# Minibinder design against a DinB-like domain-containing protein from Actinomycetota

Target sequence: MITPDTKDWTWVLERPCAECGFDSGALGWEEVPALVRANAASWCDVLSAGVRLRTRPRPDRWSVLEYACHVRDALRLLDERLVLTLTEDEPTYDDWDQDRAAVDGRYNDQDPSTVATDLSIAAERVATRLDQLPDGAVHRSGRRSDGVRFTVETLVRYFVHDVVHHLHDVSAPAAGR

Starting binder sequence: MDKRKRRALKFFIRMVRRLGRQYLKAAKELKEEGNEEALKKIFKIFMSRVKNLFKFFAPILLQ

Predicted structure:
Amino acid sequence: MITPDTKDWTWVLERPCAECGFDSGALGWEEVPALVRANAASWCDVLSAGVRLRTRPRPDRWSVLEYACHVRDALRLLDERLVLTLTEDEPTYDDWDQDRAAVDGRYNDQDPSTVATDLSIAAERVATRLDQLPDGAVHRSGRRSDGVRFTVETLVRYFVHDVVHHLHDVSAPAAGR
Amino acid sequence: MDKRKRRALKFFIRMVRRLGRQYLKAAKELKEEGNEEALKKIFKIFMSRVKNLFKFFAPILLQ
């Protein structure tokens, strides 16, 4: 069972992530869709290689396949929040319990090839939506249930860190032996 | 080099360094185990990951 990660990662919008090296401020907004696509390509390559995809390296870490399912679902959630934020005025986002989603979804039982396809589709949907944002839409906002306010831009950058960060999580499975 | 491009270069270098350290550690362990099939796979993943990083950053860094 994975130990819940309850950290508030919003600080990554202001400074580089010490763990994965992600630096939101190094990227112009126009470069973010390309990063979403590049991240998905890397996830698909990891899934196609087939090395111990279902092995949890420790009781408190997901397998490669579980992290890939999480990334797929995080990208789906991002697009849902984007749609909500573009169509409603100052919406409040529903909470997402990523640990419960992993259990309910039986992430480690899913088919790696299907996960790769679905992750790629989810990423492309986000990237295309960002490419096609109406003028000024980047400043529209919504709130998490805890009151944290996001614009479209900060919401996207927040989620993109998550999906990039987890590539580094799975690149360390050798530490688990 | 302008300020944003320099920051992007640092970002790229940081990611490549971390990826390289993770790869070298994994490769050393697999070599000691004699697991040649896994060694081939992690090398392929490492090269693919570096290629994807370069494809993303090259337009930013090289204009």
């Amino acid at each position: 069972m994975i130990t819940p990660d309850t950290k508030d990662w919003t600080w990554v919008l202001e400074r580089p992530c010490a763990e994965c090296g992600f630096d939101s401020g190094a990227l112009g907004w126009e470069e973010v869709p390309a990063l979403v696509r590049a991240n998905a390509a890397s996830w698909c390559d990891v899934l196609s290689a087939g090395v111990r995809l279902r092995t949890r390296p420790r009781p408190d870490r997901w397998s490669v396949l579980e992290y890939a399912c999480h990334v797929r679902d995080a990208l789906r959630l991002l697009d849902e929040r984007l749609v909500l934020t573009l169509t409603e005025d100052e919406p409040t986002y529903d909470d997402w319990d990523q640990d419960r989603a992993a259990v309910d979804g039986r992430y480690n039982d899913q088919d790696p090839s299907t996960v790769a396809t679905d992750l790629s589709i989810a990423a492309e949907r986000v990237a295309t939506r960002l490419d096609q944002l109406p003028d000024g839409a980047v400043h529209r906002s919504g709130r998490r249930s805890d009151g944290v306010r996001f614009t479209v831009e900060t919401l996207v950058r927040y989620f993109v860190h998550d999906v990039v960060h987890h590539l580094h999580d799975v690149s360390a499975p050798a530490a688990g032996r | 080099m302008d300020k944003r491009k320099r920051r992007a270069l640092k970002f790229f270098i940081r990611m490549v360094r971390r990826l390289g350290r993770q790869y070298l550690k994994a490769a050393k362990e697999l070599k000691e185990e004699g697991n040649e099939e896994a060694l081939k796979k992690i090398f392929k993943i490492f090269m693919s990951r570096v290629k994807n990083l370069f494809k993303f950053f090259a337009p930013i860094l090289l204009q």

All structures and binding effects here were computed, not measured, and may be mistaken.

## I45V/R49F/N52R

The first trial made three changes in binder helix 2: I45->V/R49->F/N52->R. I45 had packed against target A49, R49 had touched target L167 and hydrogen-bonded to S171, and N52 had hydrogen-bonded to target S42 and D45. All told, the variant was predicted to bind more strongly, and it became the reference. V45 met target V46, F49 kept the L167 contact, and R52 lay against target A41 and S42, forming a salt bridge with D45. Nonpolar packing and charge pairing may both have helped, but no single change could be credited.

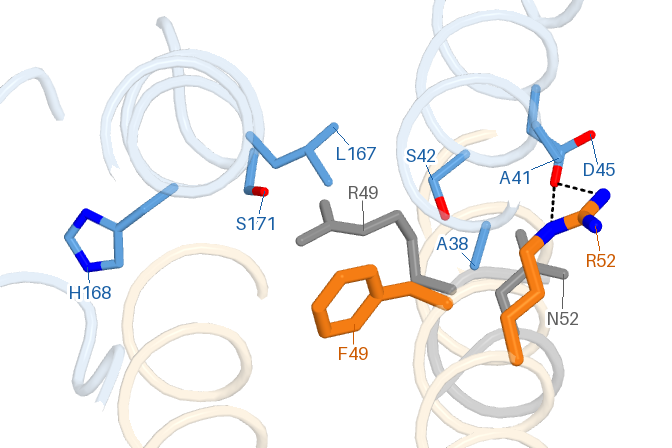
N52->R and R49->F near target S42, D45 and L167, with old side chains gray, new ones orange and target residues blue. The close-ups each come from a single predicted structure, whose polar contacts are dashed; some don't hold up in repeat predictions, and the text doesn't count them.

## F11M

F11->M replaced a helix 1 ring resting on target G21, F22, D23, A26 and L27. Carrying it, the binder was predicted to be stronger than the reference, and the change was kept. M11 retained all these contacts except G21, while binder F49 gained target S42 and V46. Flexible methionine perhaps let both helices settle more closely.

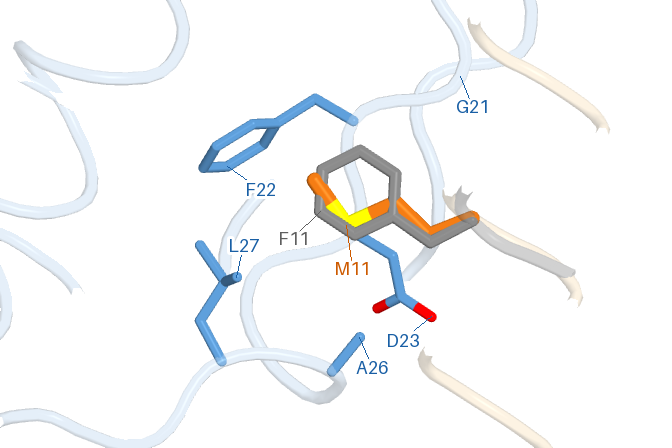
F11->M with target F22, D23, A26 and L27.

## R7G

R7->G removed a helix 1 side chain that lay along target D23, G25 and A26 and formed a salt bridge with D23. As a result, predicted affinity was lost. G7 only grazed target A26, and binder M11 lost target L27. The missing charge pair and packing probably explained the drop.

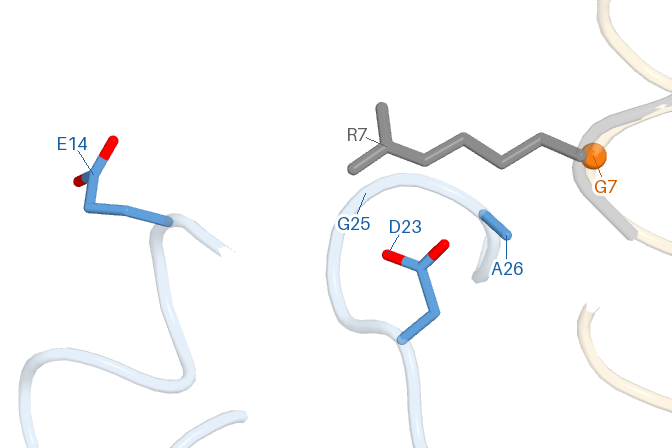
R7->G with target D23, G25 and A26.

## R7T

R7->T put a short, branched residue in place of the same partner of target D23. Under this change, modelled binding was much worse. T7 touched only target A26 and offered D23 no positive charge. The contacts did not explain why it fared worse than glycine.

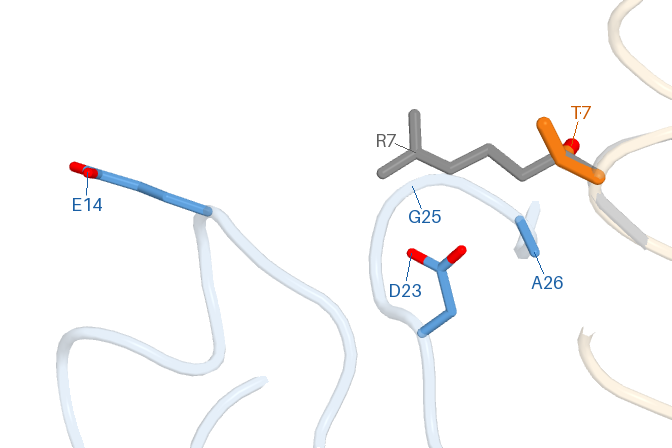
R7->T with target D23, G25 and A26.

## R18W

In helix 1, R18->W replaced an arginine that hydrogen-bonded to the backbone of target A18 and touched E19 and C20. All told, predicted binding hardly differed, and the reference stood. W18 kept target E19 and C20, reached H165 and H168, and hydrogen-bonded to H168. These gains may have merely offset the lost backbone bond.

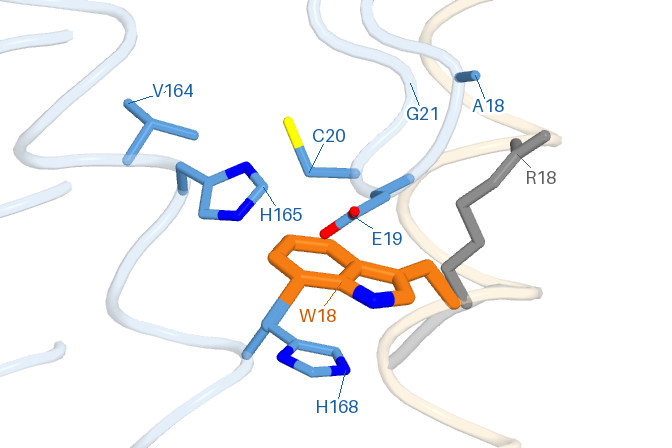
R18->W with target E19, C20, H165 and H168.

## K41F

K41->F altered a helix 2 residue lying against target A49 and V51. Carrying it, the binder was expected to be about as strong as the reference, which stayed. F41 added target P173, but binder E33 lost its salt bridge with target R52 and binder I42 left target V51, possibly cancelling the benefit.

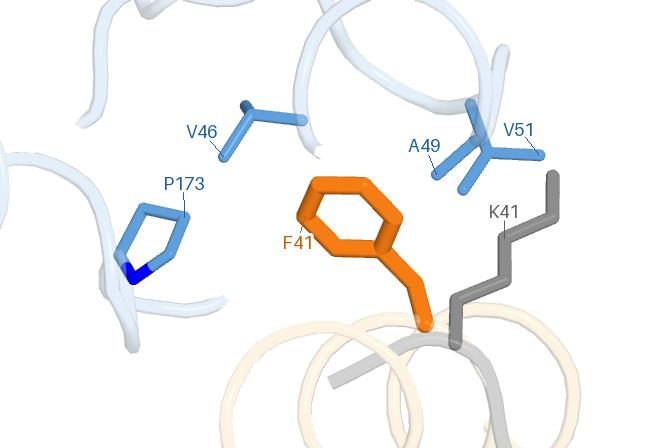
K41->F with target A49, V51 and P173, the old binder laid onto the new pose.

## R21Y

R21->Y changed a helix 1 residue with no lasting target contact. As a result, computed affinity was neither clearly gained nor lost, and the change was not kept. Y21 found no steady partner either, suggesting that this position lay outside the interface.

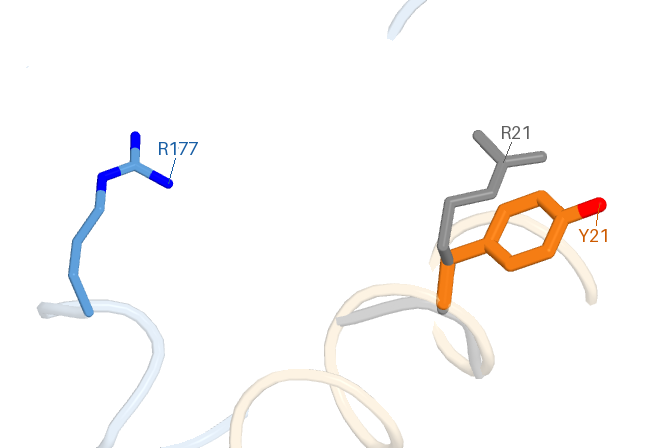
R21->Y with target R177.

## M15D

M15->D introduced an acid where helix 1 had packed against target G21. Under it, predicted binding was far worse. The binder adopted a different pose, with D15 hydrogen-bonded to target S113 and near the like-charged D111. The original site probably could not accommodate a charge in place of nonpolar packing.

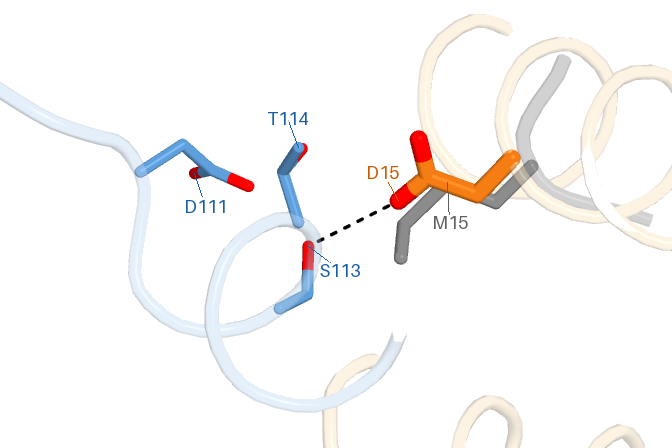
M15->D with target D111 and S113, the old binder laid onto the new pose.

## K41W/R52Y/F56V

This trial applied K41->W/R52->Y/F56->V to helix 2. K41 had touched target A49 and V51, binder R52 had paired with target D45, and F56 had covered target L27, E31, A34 and L35. All told, the variant was predicted to bind much more weakly. W41 added target V64, and Y52 met target A38, N39, S42 and L167, but the D45 salt bridge vanished and V56 reached only target L35. Either loss could have mattered; the changes were not tested separately.

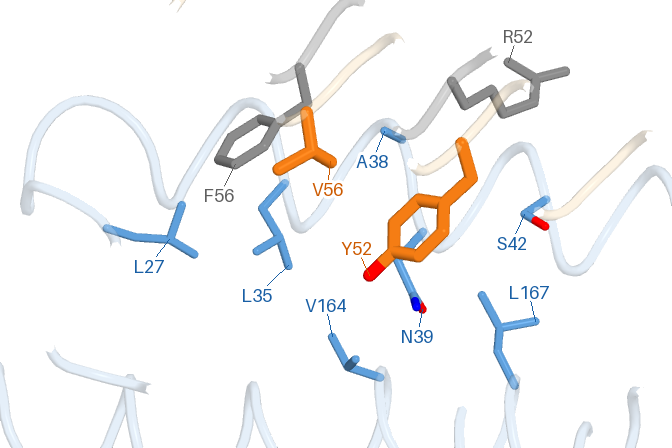
R52->Y and F56->V with target L27, L35, A38, S42 and L167.

## E33Y

E33->Y replaced the helix 1 glutamate that formed a salt bridge with target R52. Carrying it, the binder was predicted to be weaker than the reference. Y33 only brushed target R52 and R177, so the ring apparently offered little to replace this reference's charge pair.

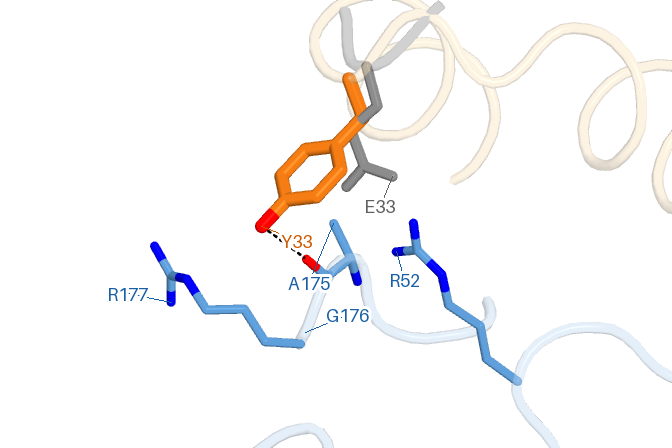
E33->Y with target R52 and R177.

## I60A

I60->A shortened a residue near the end of helix 2 that packed against target E31. As a result, much predicted affinity was lost. A60 made no lasting contact, binder M11 lost target L27, and binder S48 lost its hydrogen bond to target D45. Isoleucine's bulk may have steadied the wider interface.

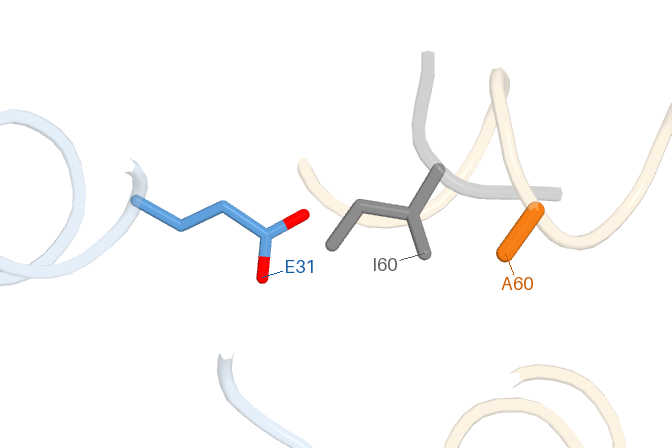
I60->A with target E31.

## R4E

R4->E reversed the charge of a helix 1 residue paired with target E31. Under it, modelled binding was far worse. The binder could not be placed reliably, so its new contacts were unknown. Turning a salt bridge into repulsion was the likely cause.

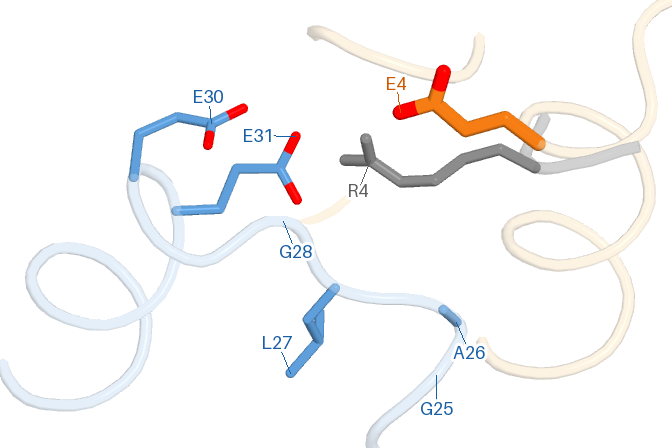
R4->E with target E30 and E31, the variant laid onto the earlier design's pose.

## F49W

F49->W enlarged the helix 2 ring seated against target S42, V46 and L167. All told, the variant was expected to bind far more weakly. W49 kept those contacts, added target S171 and hydrogen-bonded to the S42 backbone, while binder R7 and Q22 lost packing on target D23 and A172, respectively. The larger ring may have nudged helix 1, though the contacts hardly explained so large a drop.

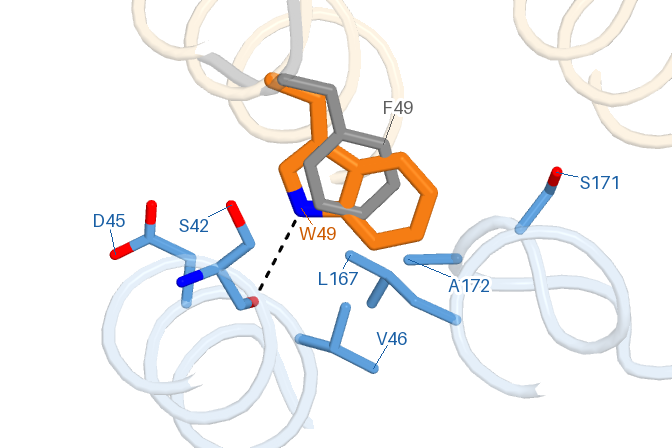
F49->W with target S42, V46, L167 and S171.

## F49N/F56W/I60N

F49->N/F56->W/I60->N altered three nonpolar helix 2 residues. F49 had contacted target S42, V46 and L167, F56 the target patch from L27 to L35, and I60 target E31. Carrying these changes, the binder was predicted to be much weaker than the reference. No dependable pose emerged. The polar asparagines may have undone the packing, or tryptophan may have crowded it; the effects could not be separated.

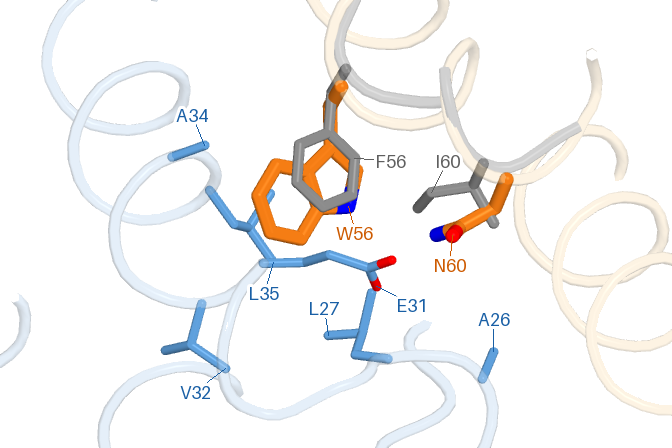
F56->W and I60->N with target L27, E31, A34 and L35, the variant laid onto the earlier design's pose.

## R7S

R7->S put a small polar residue where arginine had paired with target D23. As a result, computed affinity fell. S7 touched only target A26, and binder M11 lost target L27. Like glycine and threonine, serine presumably lacked the necessary reach and charge.

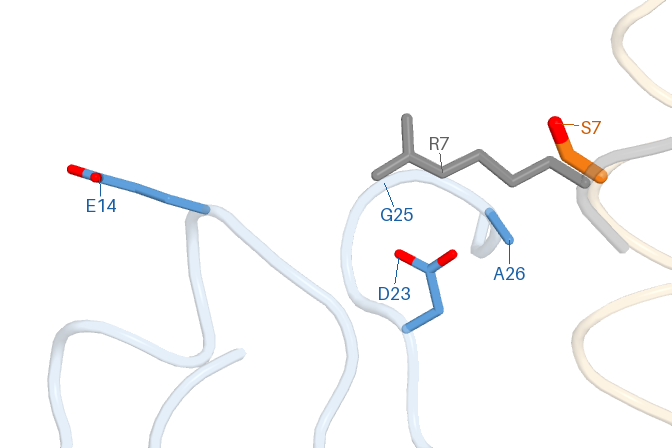
R7->S with target D23, G25 and A26.

## Q22H

Q22->H replaced a helix 1 glutamine nestled against target H168, S171 and A172. Under it, predicted binding was much worse. H22 retained only target H168, suggesting that a rigid ring could not follow this surface as glutamine had.

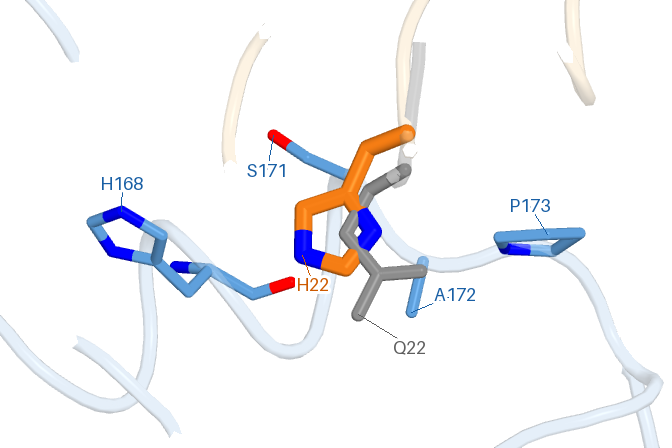
Q22->H with target H168, S171 and A172.

## N35D

N35->D placed an acid in the loop between the binder's helices, where asparagine had made no lasting target contact. All told, the variant was predicted to bind more strongly, and it became the reference. D35 formed a salt bridge with target R52, which also paired with binder E33. This added attraction, with little change in shape, probably accounted for the gain.

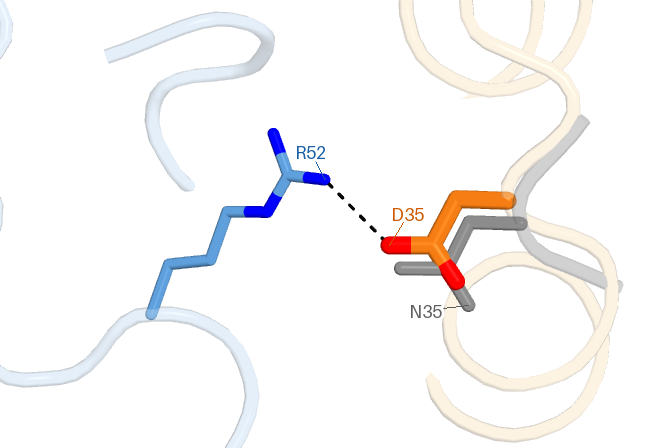
N35->D with target R52.

## E33M

E33->M replaced a glutamate that now paired with target R52, touched A175 and hydrogen-bonded to the G176 backbone. Carrying it, the binder was predicted to be about equal to the reference, which stayed. M33 scarcely reached target R52. Binder D35, absent when tyrosine was tried, may have made the glutamate dispensable.

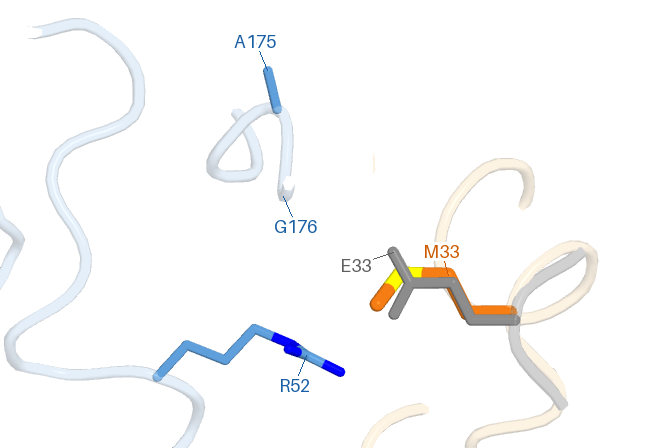
E33->M with target R52, A175 and G176.

## S48I

S48->I removed a helix 2 hydroxyl that hydrogen-bonded to target D45. As a result, predicted affinity was lost, and the reference stood. I48 made only slight contact with target D45, probably because a nonpolar side chain had little to offer a carboxylate.

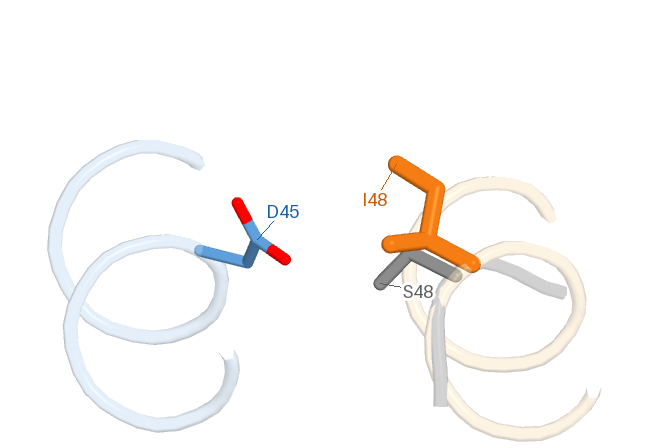
S48->I with target D45.

## The final design

The best design carried F11->M/N35->D/I45->V/R49->F/N52->R. It was predicted to bind far more strongly than the starting binder, with a confidently modelled interface.

Final sequence: MDKRKRRALKMFIRMVRRLGRQYLKAAKELKEEGDEEALKKIFKVFMSFVKRLFKFFAPILLQ

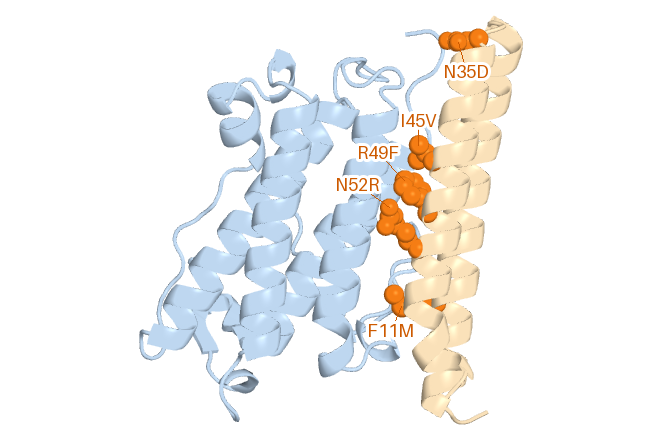
The whole final complex, with the target pale blue, the binder pale orange and side chains that differ from the start as orange spheres.

## What the target wants from a binder

The predictions favored complementary charges around a closely fitted nonpolar center. Binder R4 and R7 answered target E31 and D23, while binder D35, alongside E33, answered target R52. Target D45 was served by a hydroxyl at binder position 48 and an arginine at 52, though that arginine was never tested alone.

For packing, they favored binder M11 against target F22 and L27, M15 against G21, F49 against V46 and L167, and I60 against E31, with flexible, polar Q22 against target H168, S171 and A172. Binder F56 covered target L27, A34 and L35, but was changed only in combination.

They disfavored acids at binder positions 4 and 15, short residues at 7 and 60, histidine at 22, isoleucine at 48, tryptophan at 49 and, at least without D35, tyrosine at 33. Aromatic residues at 18, 21 or 41 brought no clear predicted benefit, even where they added contacts.